Reading a nanobody interface on an acetyltransferase

The starting design is a 126-residue nanobody modelled against a [ribosomal protein bS18]-alanine N-acetyltransferase from Sutterellaceae.

Target: MTLRFCSATETDLEAISQLDASAFEFPWSFADFEGSLKAGHQFLLLKDDDRLLGFAVYMQIFEQSELLTIAVTPSEQGMGYGKLILNEVLARLAASQAESLFLEVRVSNTRARALYHSVGFQEISSRKGYYPTRDGREDAIVMQKLLGN

Starting design: EVQLVESGGGLVQAGGSLRLFCAASGFTFSDAWMAWLRQAPGKRREWVADINSGGNTDYADSVKDRFTISRDNAKNTVSLQMNSLKPEDTAIYFCARTEPYDDDDDYVFRHRIISWGQGTQVTVSS

Modelled complex:
């Protein structure tokens, strides 16, 4: 096993799209990922040799940044790769002069909130009714990781 | 290629009205859930209104009873009628395609917004 991080090129989009389709009920399309790459969103890939284990997509506008997605291939979930990818995103954003990274999470997702806390995110606000659910709506917690402090 | 192109923004007096439009292409519009978001100067992007594939709508409390989201599946458009505008409504308004359902855990994360446009400026003068 030889884990490495790299940025994406257009040749990675098929593998990214296939992984996304395996990990999410409502996957983004190849066209969505292609649009993200062309828009200049940053792609971070975690590979074992040439096999894609997981990826993240994020964006930076000046000093502020936003996490767009993280996915880990289902067969490799539960091994800490999501946290590993997130920590590398944070390191790369700090190196690119970002001052913060934002994300949203459902109020009810206590496990994810605990994970984000463990990497230094803080809960800074909420957005009432942000997430649609099958039976109604659920609030989002906005979380922020300060970088370079 | 997924494209969302907003239009209809401009300068308007407080109490006035504007109608925003969003032209969508590159995905099956009739199956999509759509939203309007806005970002005021110095603030984070906030949710304004949603419309699901079945036409059901929902609104942020700050715009409820003043704004109306609607969709036209024949034209692949979503619109936002904004009435009784206030200076606080001044922002860049973004049309967005959103997930119908979203699960977060320590293996995956998905930003609720799948794709969004460049936005259209709405300025409400007092």
């Amino acid at each position: 096993m030889t884990l490495r991080f790299c940025s994406a090129t257009e040749t990675d989009l098929e593998a990214i799209s296939q992984l996304d389709a395996s990990a999410f009920e409502f996957p983004w399309s190849f066209a969505d990922f292609e649009g993200s790459l062309k828009a200049g969103h940053q792609f971070l890939l975690l590979k074992d040799d040439d096999r894609l284990l997981g990826f993240a997509v994020y964006m930076q506008i000046f000093e502020q940044s936003e996490l767009l997605t993280i996915a880990v291939t289902p067969s490799e979930q539960g091994m800490g790769y999501g946290k590993l990818i997130l920590n590398e995103v944070l390191a790369r954003l700090a190196a690119s002069q970002a001052e913060s990274l934002f994300l949203e999470v459902r109020v009810s997702n206590t496990r994810a909130r605990a994970l984000y806390h463990s990497v230094g995110f803080q809960e800074i606000s909420s957005r009432k009714g942000y997430y649609p659910t099958r039976d109604g709506r659920e609030d989002a917690i906005v979380m922020q990781k300060l970088l370079g402090n | 290629e997924v494209q969302l192109v907003e239009s209809g923004g401009g300068l308007v007096q407080a109490g006035g009205s504007l109608r925003l439009f969003c032209a969508a292409s590159g995905f099956t519009f009739s199956d999509a859930w759509m939203a309007w978001l806005r970002q005021a100067p110095g603030k984070r992007r906030e949710w304004v209104a949603d419309i699901n594939s079945g036409g059901n709508t929902d609104y942020a409390d700050s715009v409820k009873d003043r704004f109306t989201i609607s969709r036209d599946n024949a034209k692949n458009t979503v619109s936002l009628q904004m009435n009784s505008l206030k200076p606080e409504d001044t922002a860049i308004y973004f049309c967005a395609r959103t997930e119908p359902y979203d699960d977060d855990d320590d293996y995956v994360f998905r930003h609720r917004i799948i794709s969004w446009g460049q936005g259209t400026q709405v300025t409400v003068s007092s």

Numbering is sequential along each chain, with no antibody scheme. The binder's long CDR3 loop lies along the target strand around L68 and T69 and reaches the target loops carrying F26 and Y130. Its CDR2 faces target R137, and its framework adds further contacts. Every structure and binding outcome here is computed by a model that judges predicted interfaces, and none is measured. Each candidate is compared with the reference, the best design so far.

Do Y101W and H111F make this nanobody a better binder?

Prediction: No, a worse one. In the reference, binder Y101 rests against target F26 and R134, while binder H111 hydrogen-bonds to target E66 and the L68 backbone. Phenylalanine cannot supply histidine's side-chain bond, and tryptophan needs more room than tyrosine. The candidate cannot be placed reliably, and either change could be responsible.

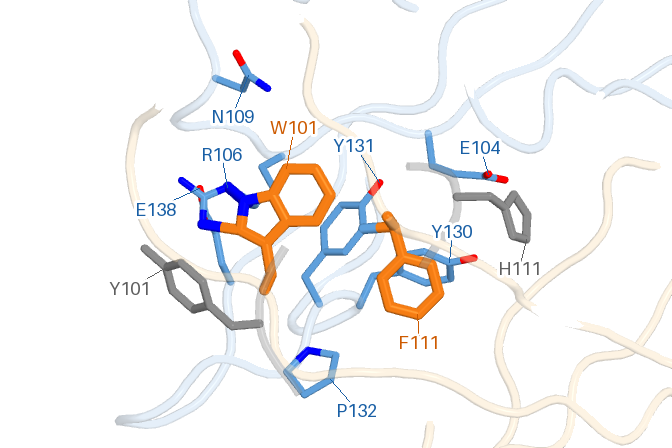
H111F and Y101W, with old side chains gray, new ones orange and target residues, including E104, R106 and Y131, blue. Only one of the repeated predictions is pictured each time, with dashes for its possible hydrogen bonds; the text follows the consensus of the predictions, so the two can differ.

Would swapping the reference for the E99I candidate improve the design?

Prediction: Yes, an improvement. In CDR3, E99 only grazes target F26, W28 and P132, and isoleucine just brushes F26. Removing a charge beside these nonpolar residues may help, as may the loss of a close approach between negatively charged binder D103 and target E25. E99I joins the reference.

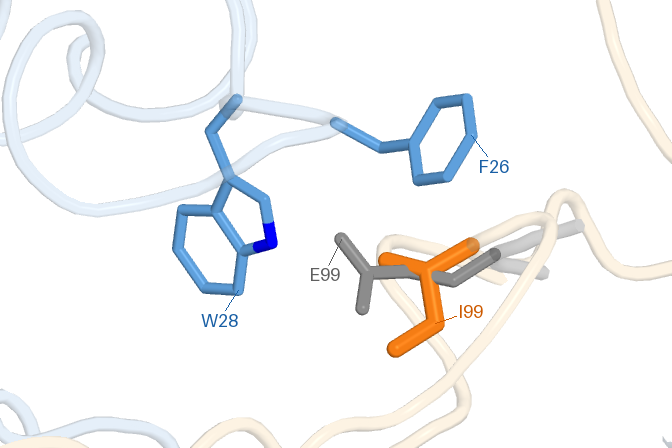
E99I beside target F26 and W28.

What happens to binding with R112T and I114K?

Prediction: It is greatly impaired. Binder R112 hydrogen-bonds to the backbone of target Y130 and lies against P132, while binder I114 meets target W28 and D32. Threonine may be too short for the first job and lysine too polar for the second, but no dependable pose emerges and the effects cannot be separated.

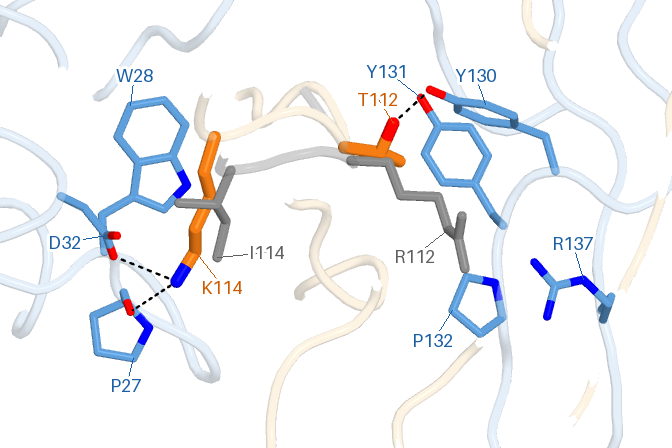
R112T and I114K with target W28, D32, Y130 and P132.

Could I114P strengthen the binder's hold on the target?

Prediction: No, it likely weakens it. Proline still touches target W28 and D32, but elsewhere, despite some new contacts, binder Y101 leaves target F26 and binder F109 leaves target L67 and L68. Proline's constrained backbone may be shifting the rest of CDR3.

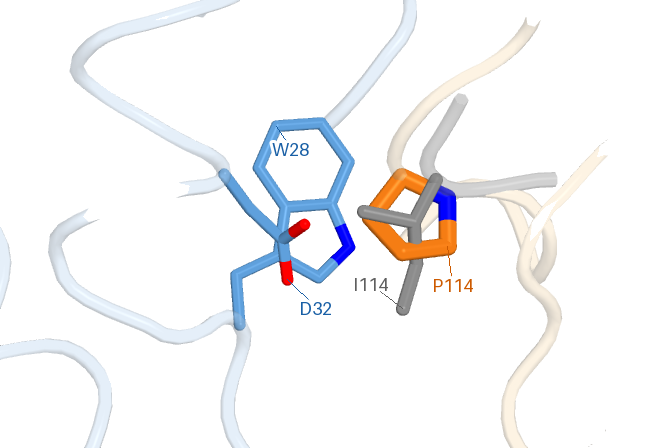
I114P beside target W28 and D32.

Is a candidate with D50R and P100S likely to gain or lose affinity?

Prediction: Likely to lose a great deal. D50 in CDR2 forms a salt bridge with target R137, and P100 in CDR3 leans on target F26. Arginine would turn that attraction into repulsion, while serine gives up proline's rigid, nonpolar ring. Both explanations are plausible, though the candidate's pose is unresolved.

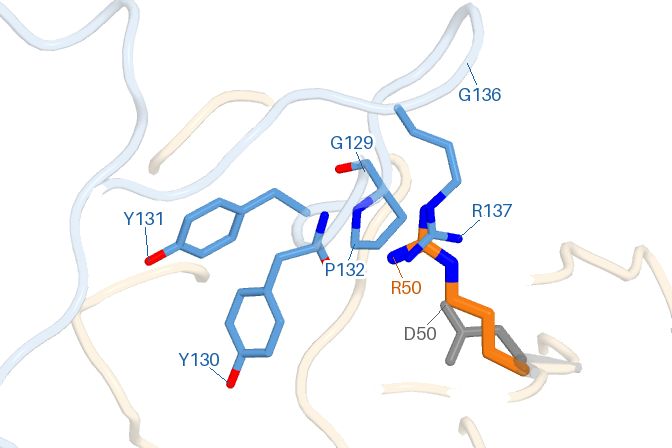
D50R laid onto the earlier design's pose, near target Y130, P132 and R137.

Does Y107L make the reference a better binder?

Prediction: No, a worse one. Binder Y107 lies against the target loop at Q77 and G78, and its backbone bonds to that of target V72. A flat aromatic ring may fit here better than branched leucine, although there is no trustworthy pose to check this against.

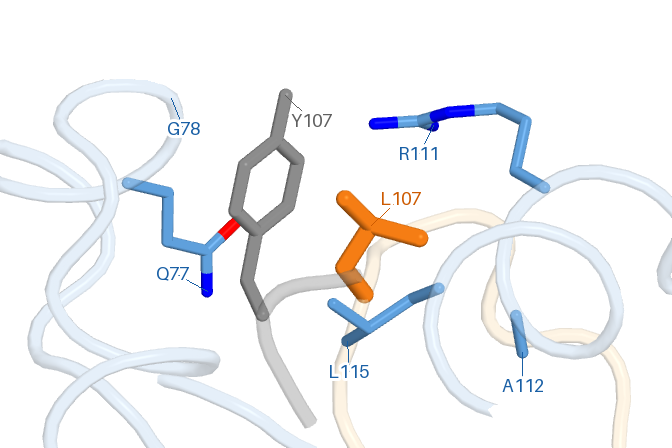
Y107L near target Q77, G78 and R111.

Would a candidate combining Y107L with F109P improve on the reference?

Prediction: No, a major setback. Binder F109 nestles among target L67, L68, T69 and L103, with its backbone bonded to target T69 and I70. Proline has neither an aromatic ring nor a backbone NH. The pose is uncertain, but Y107L alone costs less, suggesting that F109P adds damage of its own.

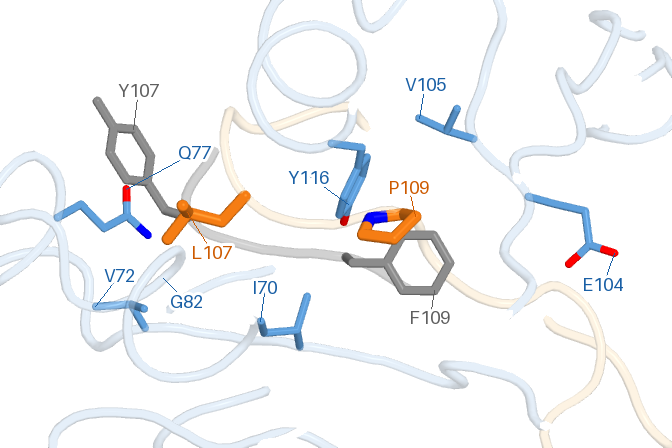
F109P and Y107L with target I70, V72, Q77 and Y116.

How does binding respond to P100F with Y107Q?

Prediction: It is impaired. Binder P100, next to target F26, becomes bulkier and less constrained, while binder position 107 loses its ring beside target Q77 and G78. This fits a preference for tyrosine at 107, but with paired changes and no reliable placement, the cause stays open.

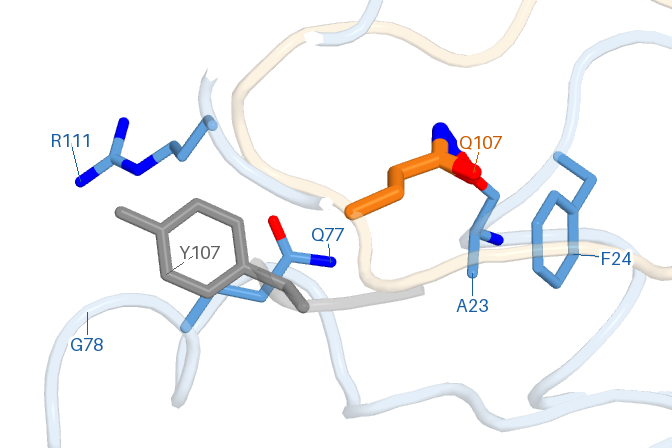
Y107Q near target F24, Q77, G78 and R111.

Could D58Y and D104G boost binding?

Prediction: Yes, likely by a large margin. In CDR2, tyrosine gives up aspartate's salt bridge to target R137 but lies against both R137 and G129. In CDR3, glycine gives up hydrogen bonds to target R106 and N109 and only skims N109. Binder R44 also gains a salt bridge to target E104. Broader packing and a more flexible loop could each contribute, and both changes enter the reference.

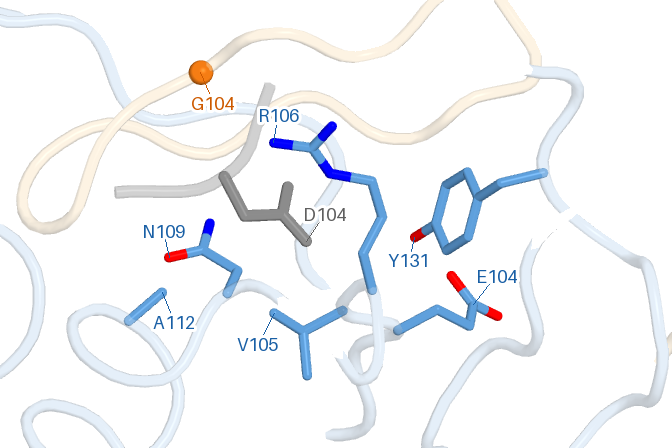
D104G near target E104, R106 and N109.

Should we expect Y58N with F109V to gain or lose affinity?

Prediction: To lose it. Binder N58 keeps contact with target R137 but no longer reaches G129. Binder V109 keeps the backbone bonds and touches target Y116, yet loses packing against target L67, L68, T69 and L103. Both smaller side chains cover less surface, so either may account for the loss.

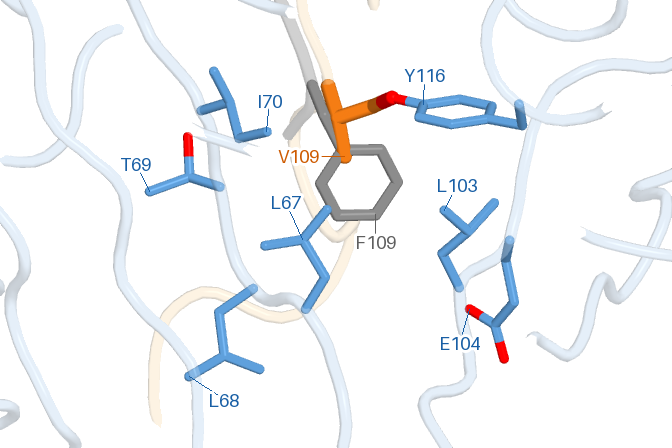
F109V among target L67, L68, T69, L103 and Y116.

Do Y58D and Y107N make a better binder?

Prediction: No, a far worse one. Binder D58 recovers its salt bridge with target R137 but loses G129, and binder N107 touches target Q77 without reaching G78. The restored charge pair apparently cannot make up for removing both rings from these glycine-containing target loops.

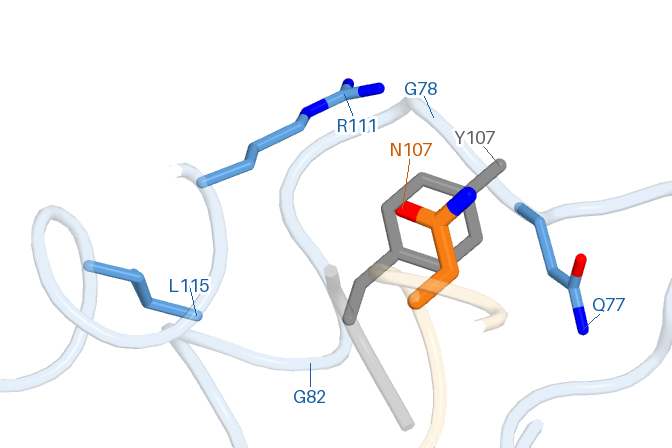
Y107N near target Q77, G78 and R111.

Would replacing the reference with the R110V candidate be a step forward?

Prediction: No, a large step back. Binder R110 forms a salt bridge with target D20, hydrogen-bonds to target T69 and lies along target F24 and W28. The candidate has no convincing pose, but short, uncharged valine seems poorly suited to a site offering both aromatic surface and an acidic partner.

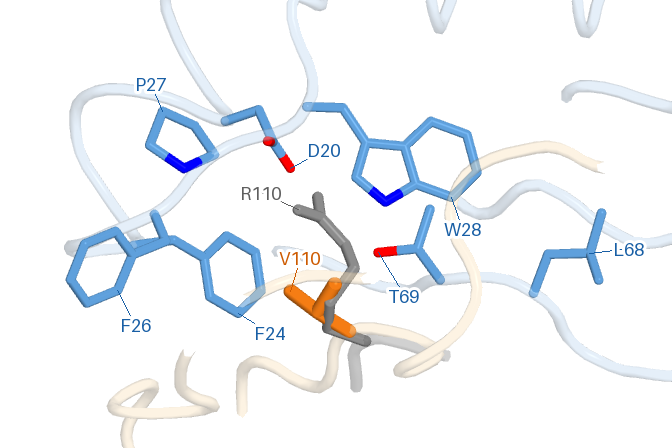
R110V among target D20, F24, W28 and T69.

What is the binding outcome of F109W?

Prediction: Improved binding. Tryptophan keeps phenylalanine's contacts, extends to target E104 and Y116, and hydrogen-bonds to the E104 backbone. Its larger ring system, with an NH to donate, probably fills this site more completely. Binder D102 also gains a salt bridge with target R106. F109W is carried forward.

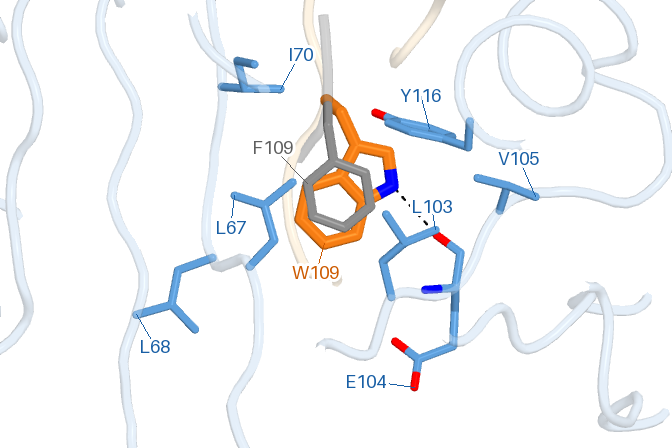
F109W among target L67, L68, L103, E104 and Y116.

Could Y58D on its own tighten binding?

Prediction: No, it likely reduces binding sharply. Again the binder's aspartate pairs with target R137 and loses contact with G129. This candidate isolates position 58, and suggests that a ring spanning both target residues is worth more than the salt bridge, perhaps because charged groups pay a price for shedding water.

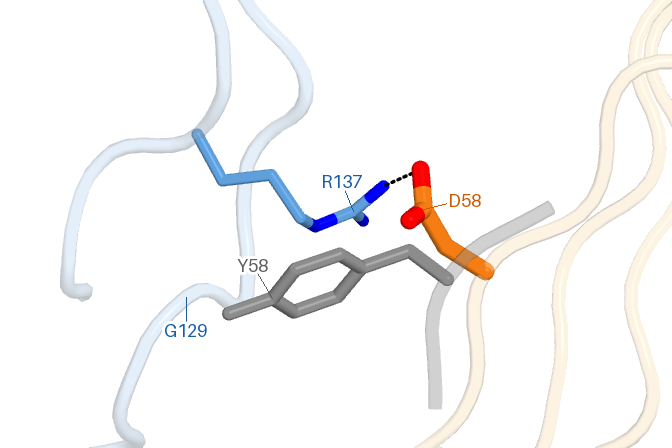
Y58D beside target G129 and R137.

Is affinity likely to rise or fall with D50Y?

Prediction: Likely to fall steeply. The change removes binder D50's salt bridge to target R137, and the complex cannot be modelled with confidence. Lost charge or added bulk could explain this, and would also fit the candidate containing D50R. Binder positions 50 and 58 face the same arginine yet seem to need different chemistry.

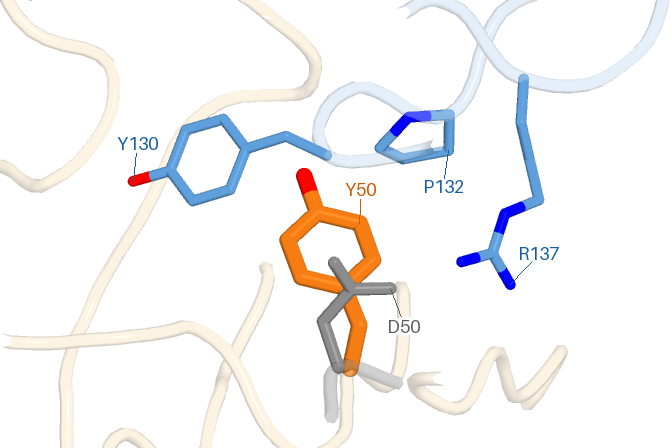
D50Y near target Y130, P132 and R137.

Does R112F make the nanobody a better binder?

Prediction: No, a much worse one. Phenylalanine removes a positive charge near target R137 and still touches target Y130 and P132, but it loses target Y131 and the hydrogen bond to the Y130 backbone. Binder D102 and D103 lose contacts too. Arginine's reach and bonding appear to outweigh the nearby repulsion.

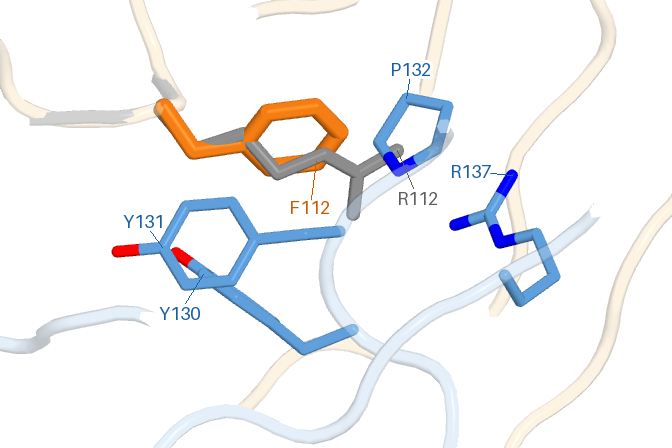
R112F with target Y130, Y131, P132 and R137.

Would adopting Y101T improve on the reference?

Prediction: No, a severe setback. In this reference, binder Y101 spans target F26, P132, T133 and R134, whereas threonine makes only glancing contact with target R106. Threonine retains a hydroxyl but is probably too short to bridge these separate target loops.

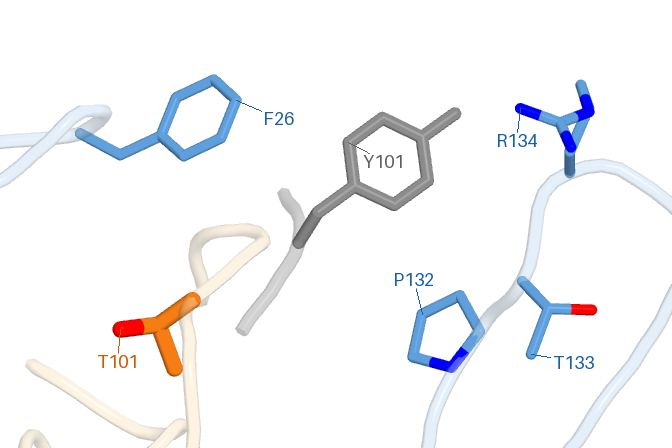
Y101T with target F26, P132, T133 and R134.

How does binding fare with Y101S and W109S?

Prediction: It is heavily impaired. Binder S101 scarcely reaches target R106 and P132. Binder S109 keeps the backbone bond to target I70 and hydrogen-bonds to target Y116, but tryptophan's packing is gone, as is binder D102's salt bridge to target R106. Small polar side chains seem unable to replace the rings, though each change's share is unknown.

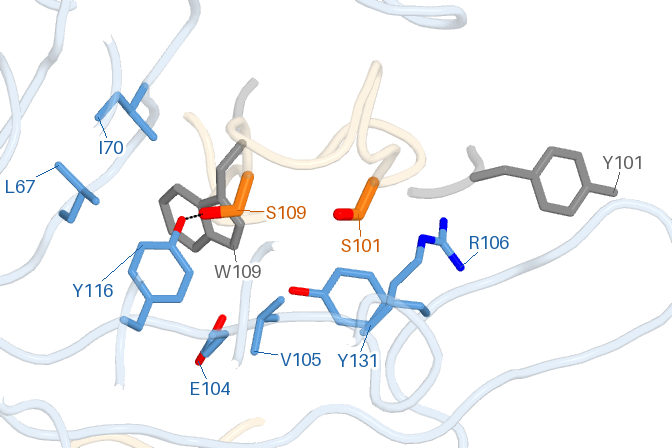
W109S and Y101S with target I70, E104, R106, Y116 and Y131.

The best design of the series carries D58Y, E99I, D104G and F109W. It is predicted to bind far better than the start, and its interface is modelled with confidence.

Its sequence: EVQLVESGGGLVQAGGSLRLFCAASGFTFSDAWMAWLRQAPGKRREWVADINSGGNTYYADSVKDRFTISRDNAKNTVSLQMNSLKPEDTAIYFCARTIPYDDGDDYVWRHRIISWGQGTQVTVSS

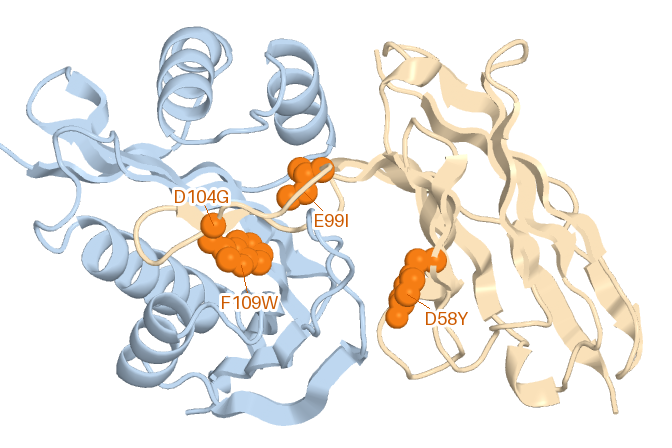
The whole final complex, with the target pale blue, the binder pale orange and side chains that differ from the start as orange spheres.

Against this target, the predictions favor a CDR3 whose backbone bonds along the target strand from L68 to V72, with large side chains reaching outward. Binder position 109 does best with tryptophan, which combines packing with a hydrogen bond. Arginine suits binder position 110, beside target D20, F24 and W28, and binder position 112, at the backbone of target Y130. Tyrosine suits binder positions 101 and 107, where it covers target loops. Isoleucine is preferred to glutamate at 99 and to proline at 114. Glycine at 104, proline at 100 and histidine at 111 belong to the best design, but none is tested alone.

In CDR2, the predictions favor aspartate at 50 to pair with target R137 and tyrosine at 58 to lie across target R137 and G129. They argue against shrinking the interface aromatics, replacing the CDR3 arginines at 110 and 112 with neutral residues, introducing proline at 109 or 114, or placing a bulky side chain at 50.